Target, a CFEM domain-containing extracellular membrane protein from Botrytis: MKFIYFGFLLAATTAYACGDNAYRCKNPDKSVDEMWQVTHKICNNLQEDDCYCSHWAEYYCDPYGGNIGKFKQQCEDEGENWYWSEC

Starting nanobody, numbered sequentially rather than by an antibody scheme: QVQLQESGGGLVQAGGSLRLSCAASGNNFIVVLMGWYRQAPGKERELVASIYDNGYANYADSVKGRFTISRDNAKNTVYLQMNSLKPEDTAVYYCAAELIQYVGGRARPYDEYAYWGQGTQVTVSS

This is the structural model for those sequences.
């Protein structure tokens, strides 16, 4: 299907760059998409923003204050193979 | 003790190819994510490509279509095939890896930060 699609300026819209204390949930038995879905779910539930980790070219969660600990704990609460990783 | 060892750098003419290798050595860890960074004189270090243990790969826009990252999990080794090399690809290339370990059946980061190799020089002449 389809067609040529023009007339839009395709800007590479990315989240702001991650600084210190940006985290992602990971599980070696899961796909990258599943790891992001869990990360994004937890990040949104904490009402925190995504940021772009240039170190690994992936999106991370940028939690602040007490939400840092909550993010880490909620990654681990997903199961025994779930951990967190810092950008 | 974890060590990363790069190899395969050198001098090559523009349009040529090189293949870099990086092997992680040690015991009692799993290498989850491996990647290549580069740093040219006067520039900041940048990610070139990365690959997860399941084969999912990311690339910098500047190398897409020219470079291919691949991985041999049995050898804990990552490769970077660099084709159609340009003078602006000249840099020191560093290998990096993110590791985990299992403690009591639970996955844990092996270290908070990625491990780094010492770097290998790639020089592309015109």
């Amino acid at each position: 299907m389809k067609f040529i699609y023009f007339g839009f300026l395709l800007a590479a819209t990315t989240a702001y760059a991650c600084g210190d204390n940006a985290y992602r949930c990971k599980n070696p038995d899961k796909s990258v998409d599943e790891m992001w879905q869990v990360t994004h779910k937890i990040c949104n539930n904490l009402q925190e923003d995504d940021c772009y980790c240039s170190h690994w070219a992936e999106y991370y969660c940028d939690p602040y204050g007490g939400n840092i600990g909550k993010f880490k704990q909620q990654c681990e609460d997903e199961g025994e193979n779930w951990y967190w990783s810092e950008c | 003790q974890v060590q990363l060892q790069e190899s395969g750098g050198g001098l090559v003419q523009a349009g040529g190819s090189l293949r870099l290798s990086c092997a992680a050595s040690g015991n009692n860890f799993i290498v989850v994510l491996m990647g290549w960074y580069r740093q040219a004189p006067g520039k900041e270090r940048e990610l070139v490509a990365s690959i997860y243990d399941n084969g999912y790969a990311n690339y910098a826009d500047s190398v897409k279509g020219r470079f291919t990252i691949s991985r041999d999990n049995a050898k804990n080794t990552v490769y970077l095939q660099m084709n159609s090399l340009k003078p602006e690809d000249t840099a020191v290339y560093y290998c990096a890896a993110e590791l985990i370990q299992y403690v009591g059946g639970r996955a844990r980061p092996y270290d908070e930060y990625a491990y780094w190799g010492q770097g290998t020089q790639v020089t592309v002449s015109s």

The site combines the target's strand residues K26, A57, E58, Y60 and Y83 to E86 with helical V32, M35 and E76. Loops at P28 to S31, S54 to W56 and G79 to W82 complete it. All structures and outcomes here are computed predictions, and none has been measured. Each step makes one or more swaps in the incumbent, the best binder so far.

## Step 1: G35->S + G105->A

This pair is predicted to impair binding. The binder's G35 in CDR1 only grazes target W56, and G105 in CDR3 grazes target E80 and N81. The variant cannot be placed reliably, and such faint contacts don't explain why.

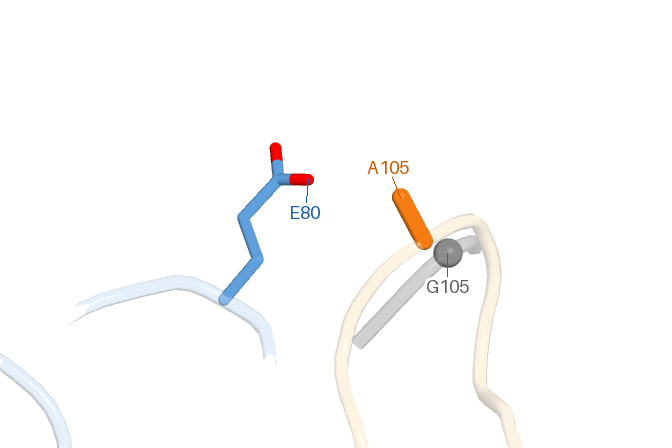
G105->A beside target E80, with the old side chain in gray, the new one in orange and target residues in blue. The close-ups each come from a single predicted structure, whose polar contacts are dashed; some don't hold up in repeat predictions, and the text doesn't count them.

## Step 2: Y52->N + R108->Y

Predicted affinity falls sharply. Y52 in CDR2 hydrogen-bonds to target K26 and E58 and lies against V32 and M35, whereas R108 in CDR3 merely brushes target Y83. No dependable pose emerges. Losing the tyrosine's ring and reach is the likelier cause, though this step cannot separate the swaps.

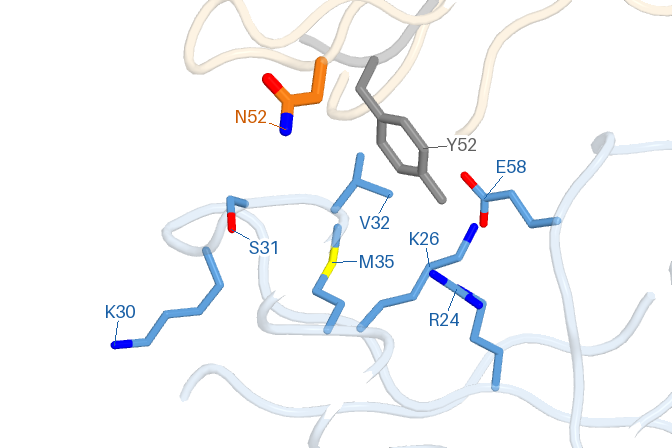
Y52->N among target K26, V32, M35 and E58.

## Step 3: L33->G + Y102->F

The variant is predicted to bind far worse, and its placement is uncertain. Glycine removes the CDR1 side chain resting on target W56, while phenylalanine lacks the hydroxyl of CDR3's Y102, which hydrogen-bonds to target N81. Either loss could matter.

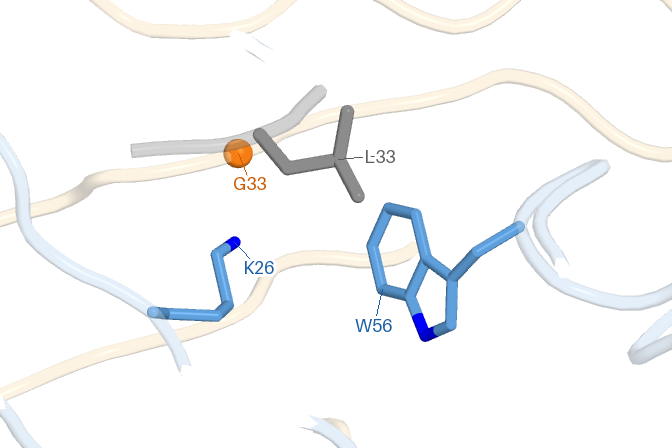
L33->G near target K26 and W56.

## Step 4: N54->R

Predicted affinity rises. N54 in CDR2 hardly reaches target K30 and S31, but arginine lies along D29 and K30 and hydrogen-bonds to the D29 backbone. A long side chain tipped with hydrogen-bond donors seems to suit this loop. R54 joins the incumbent.

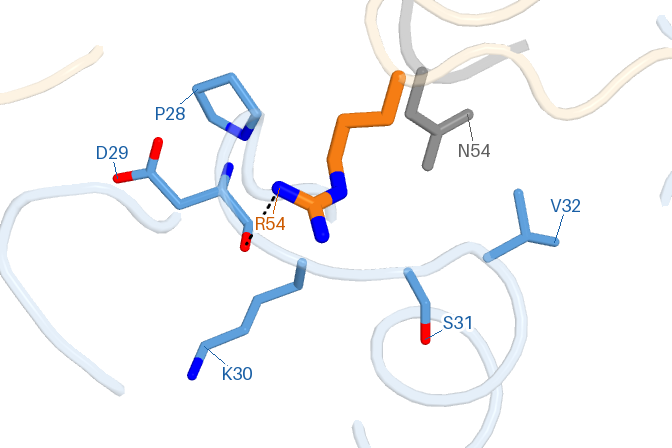
N54->R at the target loop containing D29, K30 and S31.

## Step 5: I100->L + Y102->E

These CDR3 swaps are far inferior by the score. Leucine keeps isoleucine's contacts with target P28 and Y83, but glutamate loses the tyrosine's hydrogen bond and packing with N81. The binder's A107 also gives up its backbone hydrogen bond to target E80 and its contact with N81. That points toward position 102, without clearing leucine.

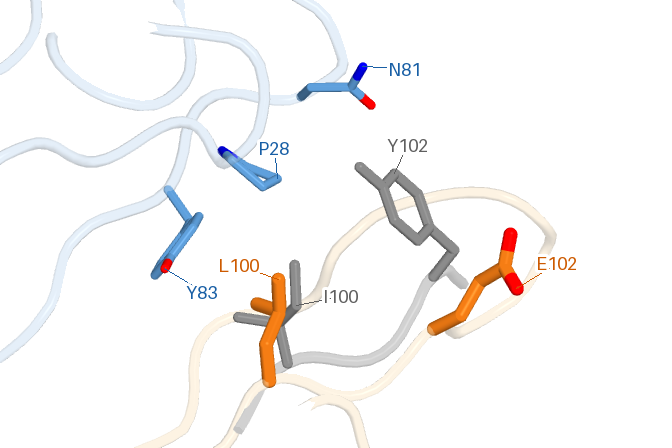
I100->L + Y102->E with target P28, N81 and Y83.

## Step 6: Y52->H

Predicted affinity is much lower, and the complex has no reliable model. This lone swap isolates Y52. Histidine is aromatic and can hydrogen-bond, but like asparagine it is probably too short to reach target K26 and E58 while covering V32 and M35.

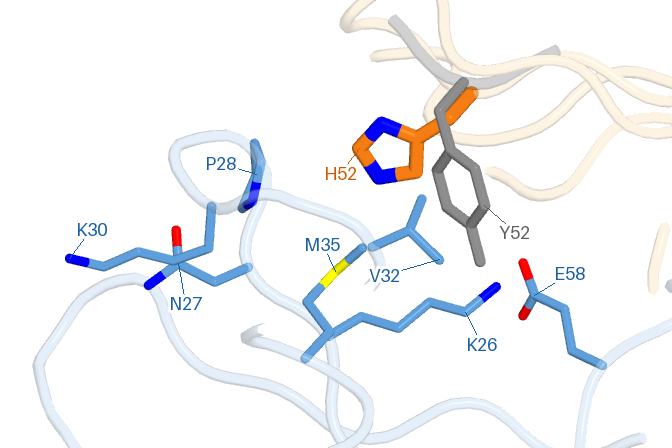
Y52->H facing target K26, V32, M35 and E58.

## Step 7: Y102->S + G105->L

The pair is predicted to impair binding severely. Neither new residue holds a lasting contact, so the tyrosine's grip on target N81 disappears, and binder A107 again loses its backbone bond to E80. Gains elsewhere, from binder N58 to target A57 and binder R106 to target E76, apparently don't compensate. A hydroxyl on so short a side chain seems a poor substitute for tyrosine.

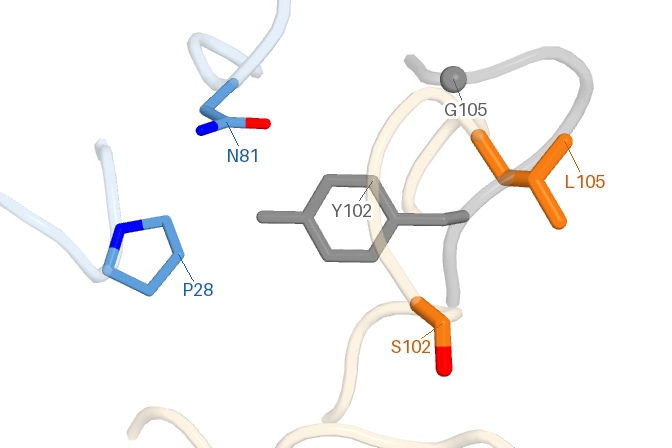
Y102->S + G105->L near target P28 and N81.

## Step 8: E98->H

Predicted affinity drops steeply. E98 in CDR3 forms a salt bridge with target K26 and a hydrogen bond with S85. The variant has no trustworthy pose, plausibly because histidine cannot offer the lysine a negative charge.

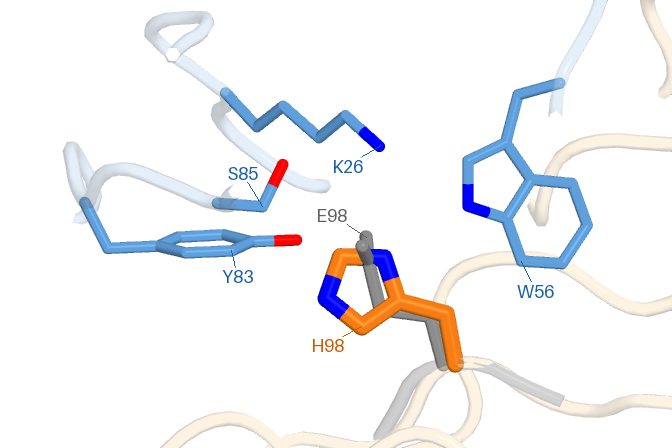
E98->H, with the variant laid onto the earlier design's pose, among target K26, W56, Y83 and S85.

## Step 9: L33->I + N58->R

This combination is predicted to improve binding. Isoleucine keeps the hydrophobic contact with target W56. In CDR2, asparagine only skims target W56 to E58, whereas arginine settles against E58, where its positive charge may help. Binder E98 gains a hydrogen bond to target Y83, while Y52 stops packing against target K26. Neither swap can be credited alone, and both are carried forward.

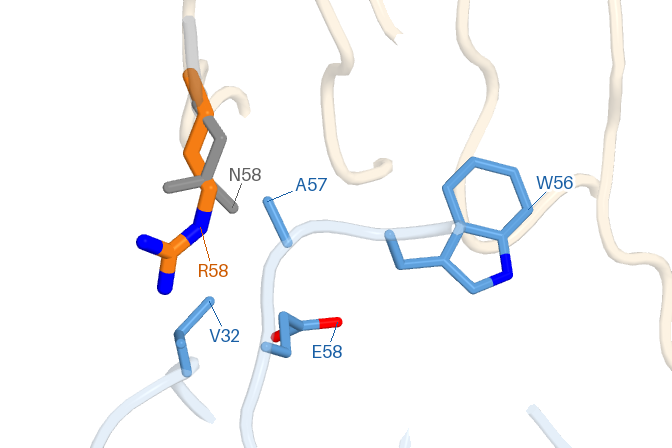
N58->R beside target W56, A57 and E58.

## Step 10: V32->P + R58->K

The variant is predicted to bind worse. At binder position 32 in CDR1, proline touches target Y83 as lightly as valine does. Lysine keeps the charge but moves from target E58 to A57, hydrogen-bonding to its backbone. The cost could lie in that shift or in proline constraining the loop.

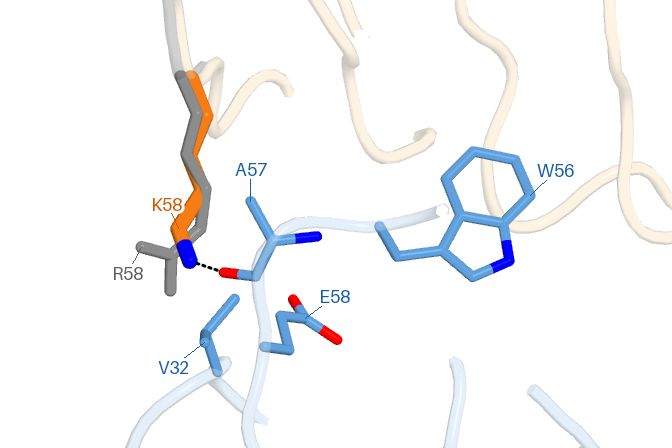
R58->K beside target W56, A57 and E58.

## Step 11: R106->H + A107->G

Predicted affinity is far lower. In CDR3, R106 hydrogen-bonds to the target's E76 backbone and leans on E80, while A107 pairs backbone to backbone with E80 and touches N81. Histidine holds no stable contact, glycine just brushes target W82, and binder Y102 loses its bond to N81. These residues seem to work as a unit, which a shorter side chain and a looser backbone may unsettle.

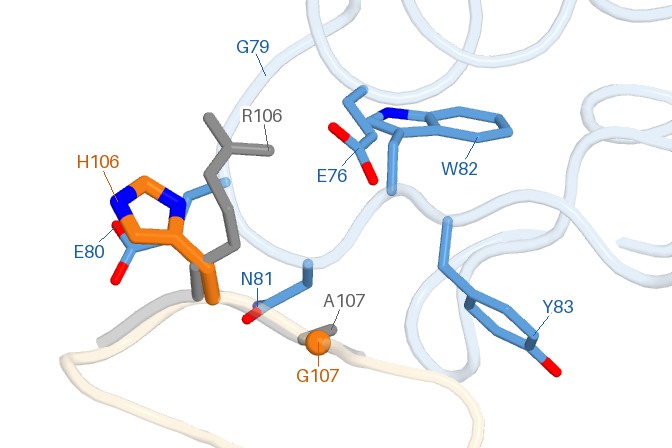
R106->H + A107->G along target E76, E80, N81 and W82.

## Step 12: S50->T + E98->D

By the score, this variant is markedly inferior. Aspartate keeps the salt bridge to target K26 and touches W56, but loses the hydrogen bonds to Y83 and S85. Threonine in CDR2 meets target W56 more lightly than serine. In the framework, L47 trades target W56 for A57, and Y37 loses a hydrogen bond to H55. Reach probably matters alongside charge at 98, though threonine may share the blame.

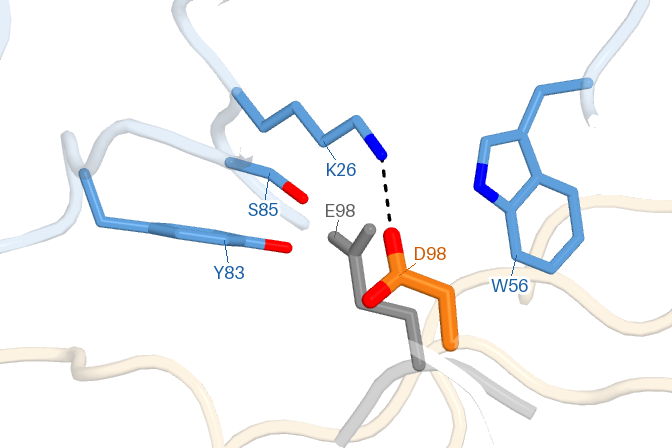
E98->D among target K26, W56, Y83 and S85.

## Step 13: E98->H + E112->N

The design is predicted to bind much worse, and its pose is unresolved. Asparagine removes a CDR3 negative charge close to target E86, which could ease repulsion. Any such benefit fails to offset histidine at 98, already costly by itself.

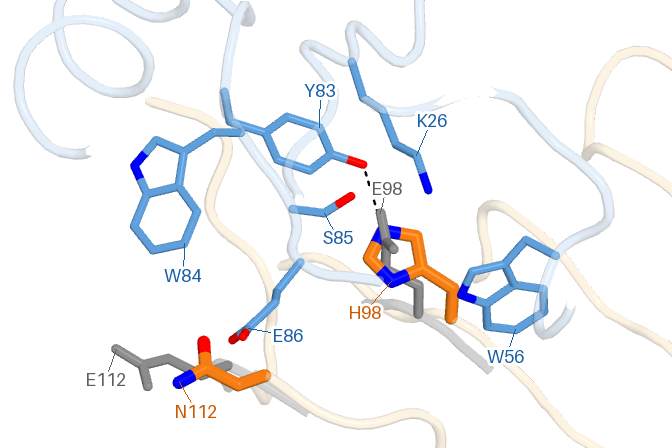
E98->H + E112->N near target K26, Y83, S85 and E86.

## Step 14: A96->E + G105->D

Predicted affinity is essentially unchanged, so the incumbent stays. At the base of CDR3, alanine hardly meets target W56, while glutamate contacts both H55 and W56 and hydrogen-bonds to H55. Aspartate, however, puts a negative charge near target E80. The effects may cancel. Position 105 evidently need not be glycine, at least in this pairing.

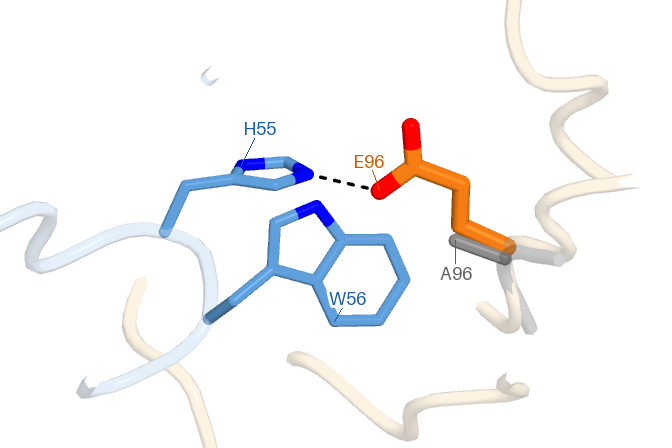
A96->E against target H55 and W56.

## Step 15: V32->L + R54->D

Predicted affinity falls a long way. Leucine gains contacts with target K26 and P28, but aspartate gives up arginine's hold on D29 and K30 and only grazes S31. Binder Y102 and R106 also lose their hydrogen bonds to target N81 and E76. A short acid probably suits the D29 loop poorly, although the larger leucine could also be shifting the binder.

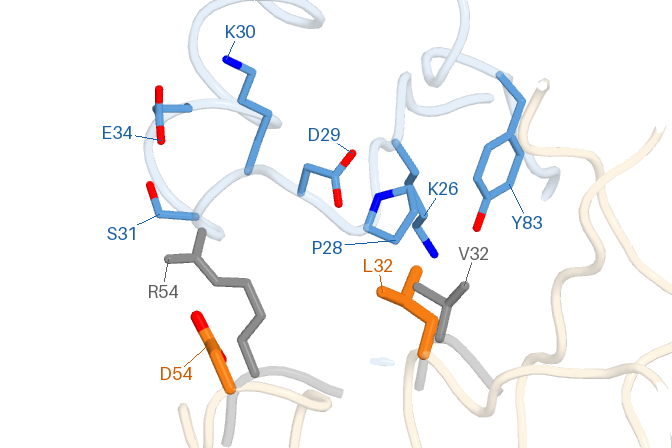
V32->L + R54->D near target K26, P28, D29, K30 and S31.

## Step 16: Y113->P + A114->I

The pair is superior by the score, and both swaps are kept. At the end of CDR3, Y113 has no consistent contact, while proline rests against target E86. Isoleucine turns alanine's slight touch on target H55 and W56 into real packing. Binder Y37 leaves target H55 for a hydrogen bond to the W56 backbone, and Y52 packs against target K26 again. Added nonpolar contact is a plausible explanation, with the credit unassigned between the swaps.

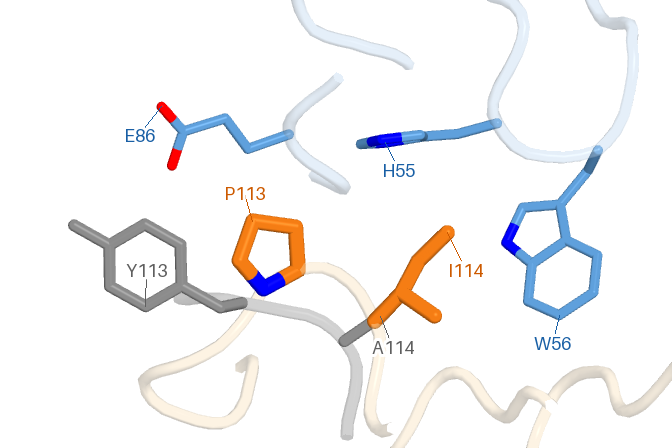
Y113->P + A114->I against target H55, W56 and E86.

## What the predictions favor

The best design overall carries L33->I + N54->R + N58->R + Y113->P + A114->I. It is predicted to bind far better than the start, with a confidently modelled interface.

Final sequence: QVQLQESGGGLVQAGGSLRLSCAASGNNFIVVIMGWYRQAPGKERELVASIYDRGYARYADSVKGRFTISRDNAKNTVYLQMNSLKPEDTAVYYCAAELIQYVGGRARPYDEPIYWGQGTQVTVSS

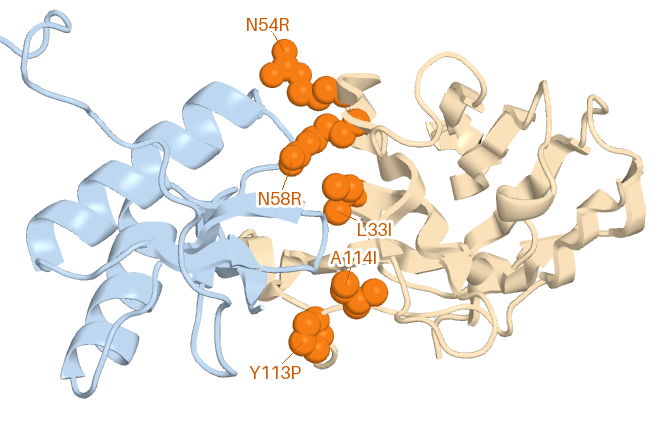
The final complex, with the target in pale blue, the binder in pale orange and side chains that differ from the start as orange spheres.

The predictions favor two anchors around target K26, each supported by a lone swap. Binder position 52 wants tyrosine, whose ring covers target V32 and M35 while it hydrogen-bonds to K26 and E58. Position 98 wants glutamate, with the charge for K26 and the length for Y83 and S85.

Target W56 sits among mostly hydrophobic binder residues, including I33, Y37, L47 and I114, with P113 nearby against target E86. Long, basic side chains are favored in CDR2: R54 for the D29 loop and, on paired evidence only, R58 by target A57 and E58. In CDR3, I100 covers target P28 and Y83, while Y102, R106 and A107 hold the stretch from E76 to N81. Every variant altering these four fares much worse, though always with two swaps at once.

The predictions argue against shortening the side chains at 52, 54, 98 or 106, stripping the one at 33, or disturbing A107's backbone bond to target E80. Even conservative swaps such as Y102->F, E98->D and R58->K appear in variants with lower predicted affinity, so similar chemistry is no guarantee of the same fit.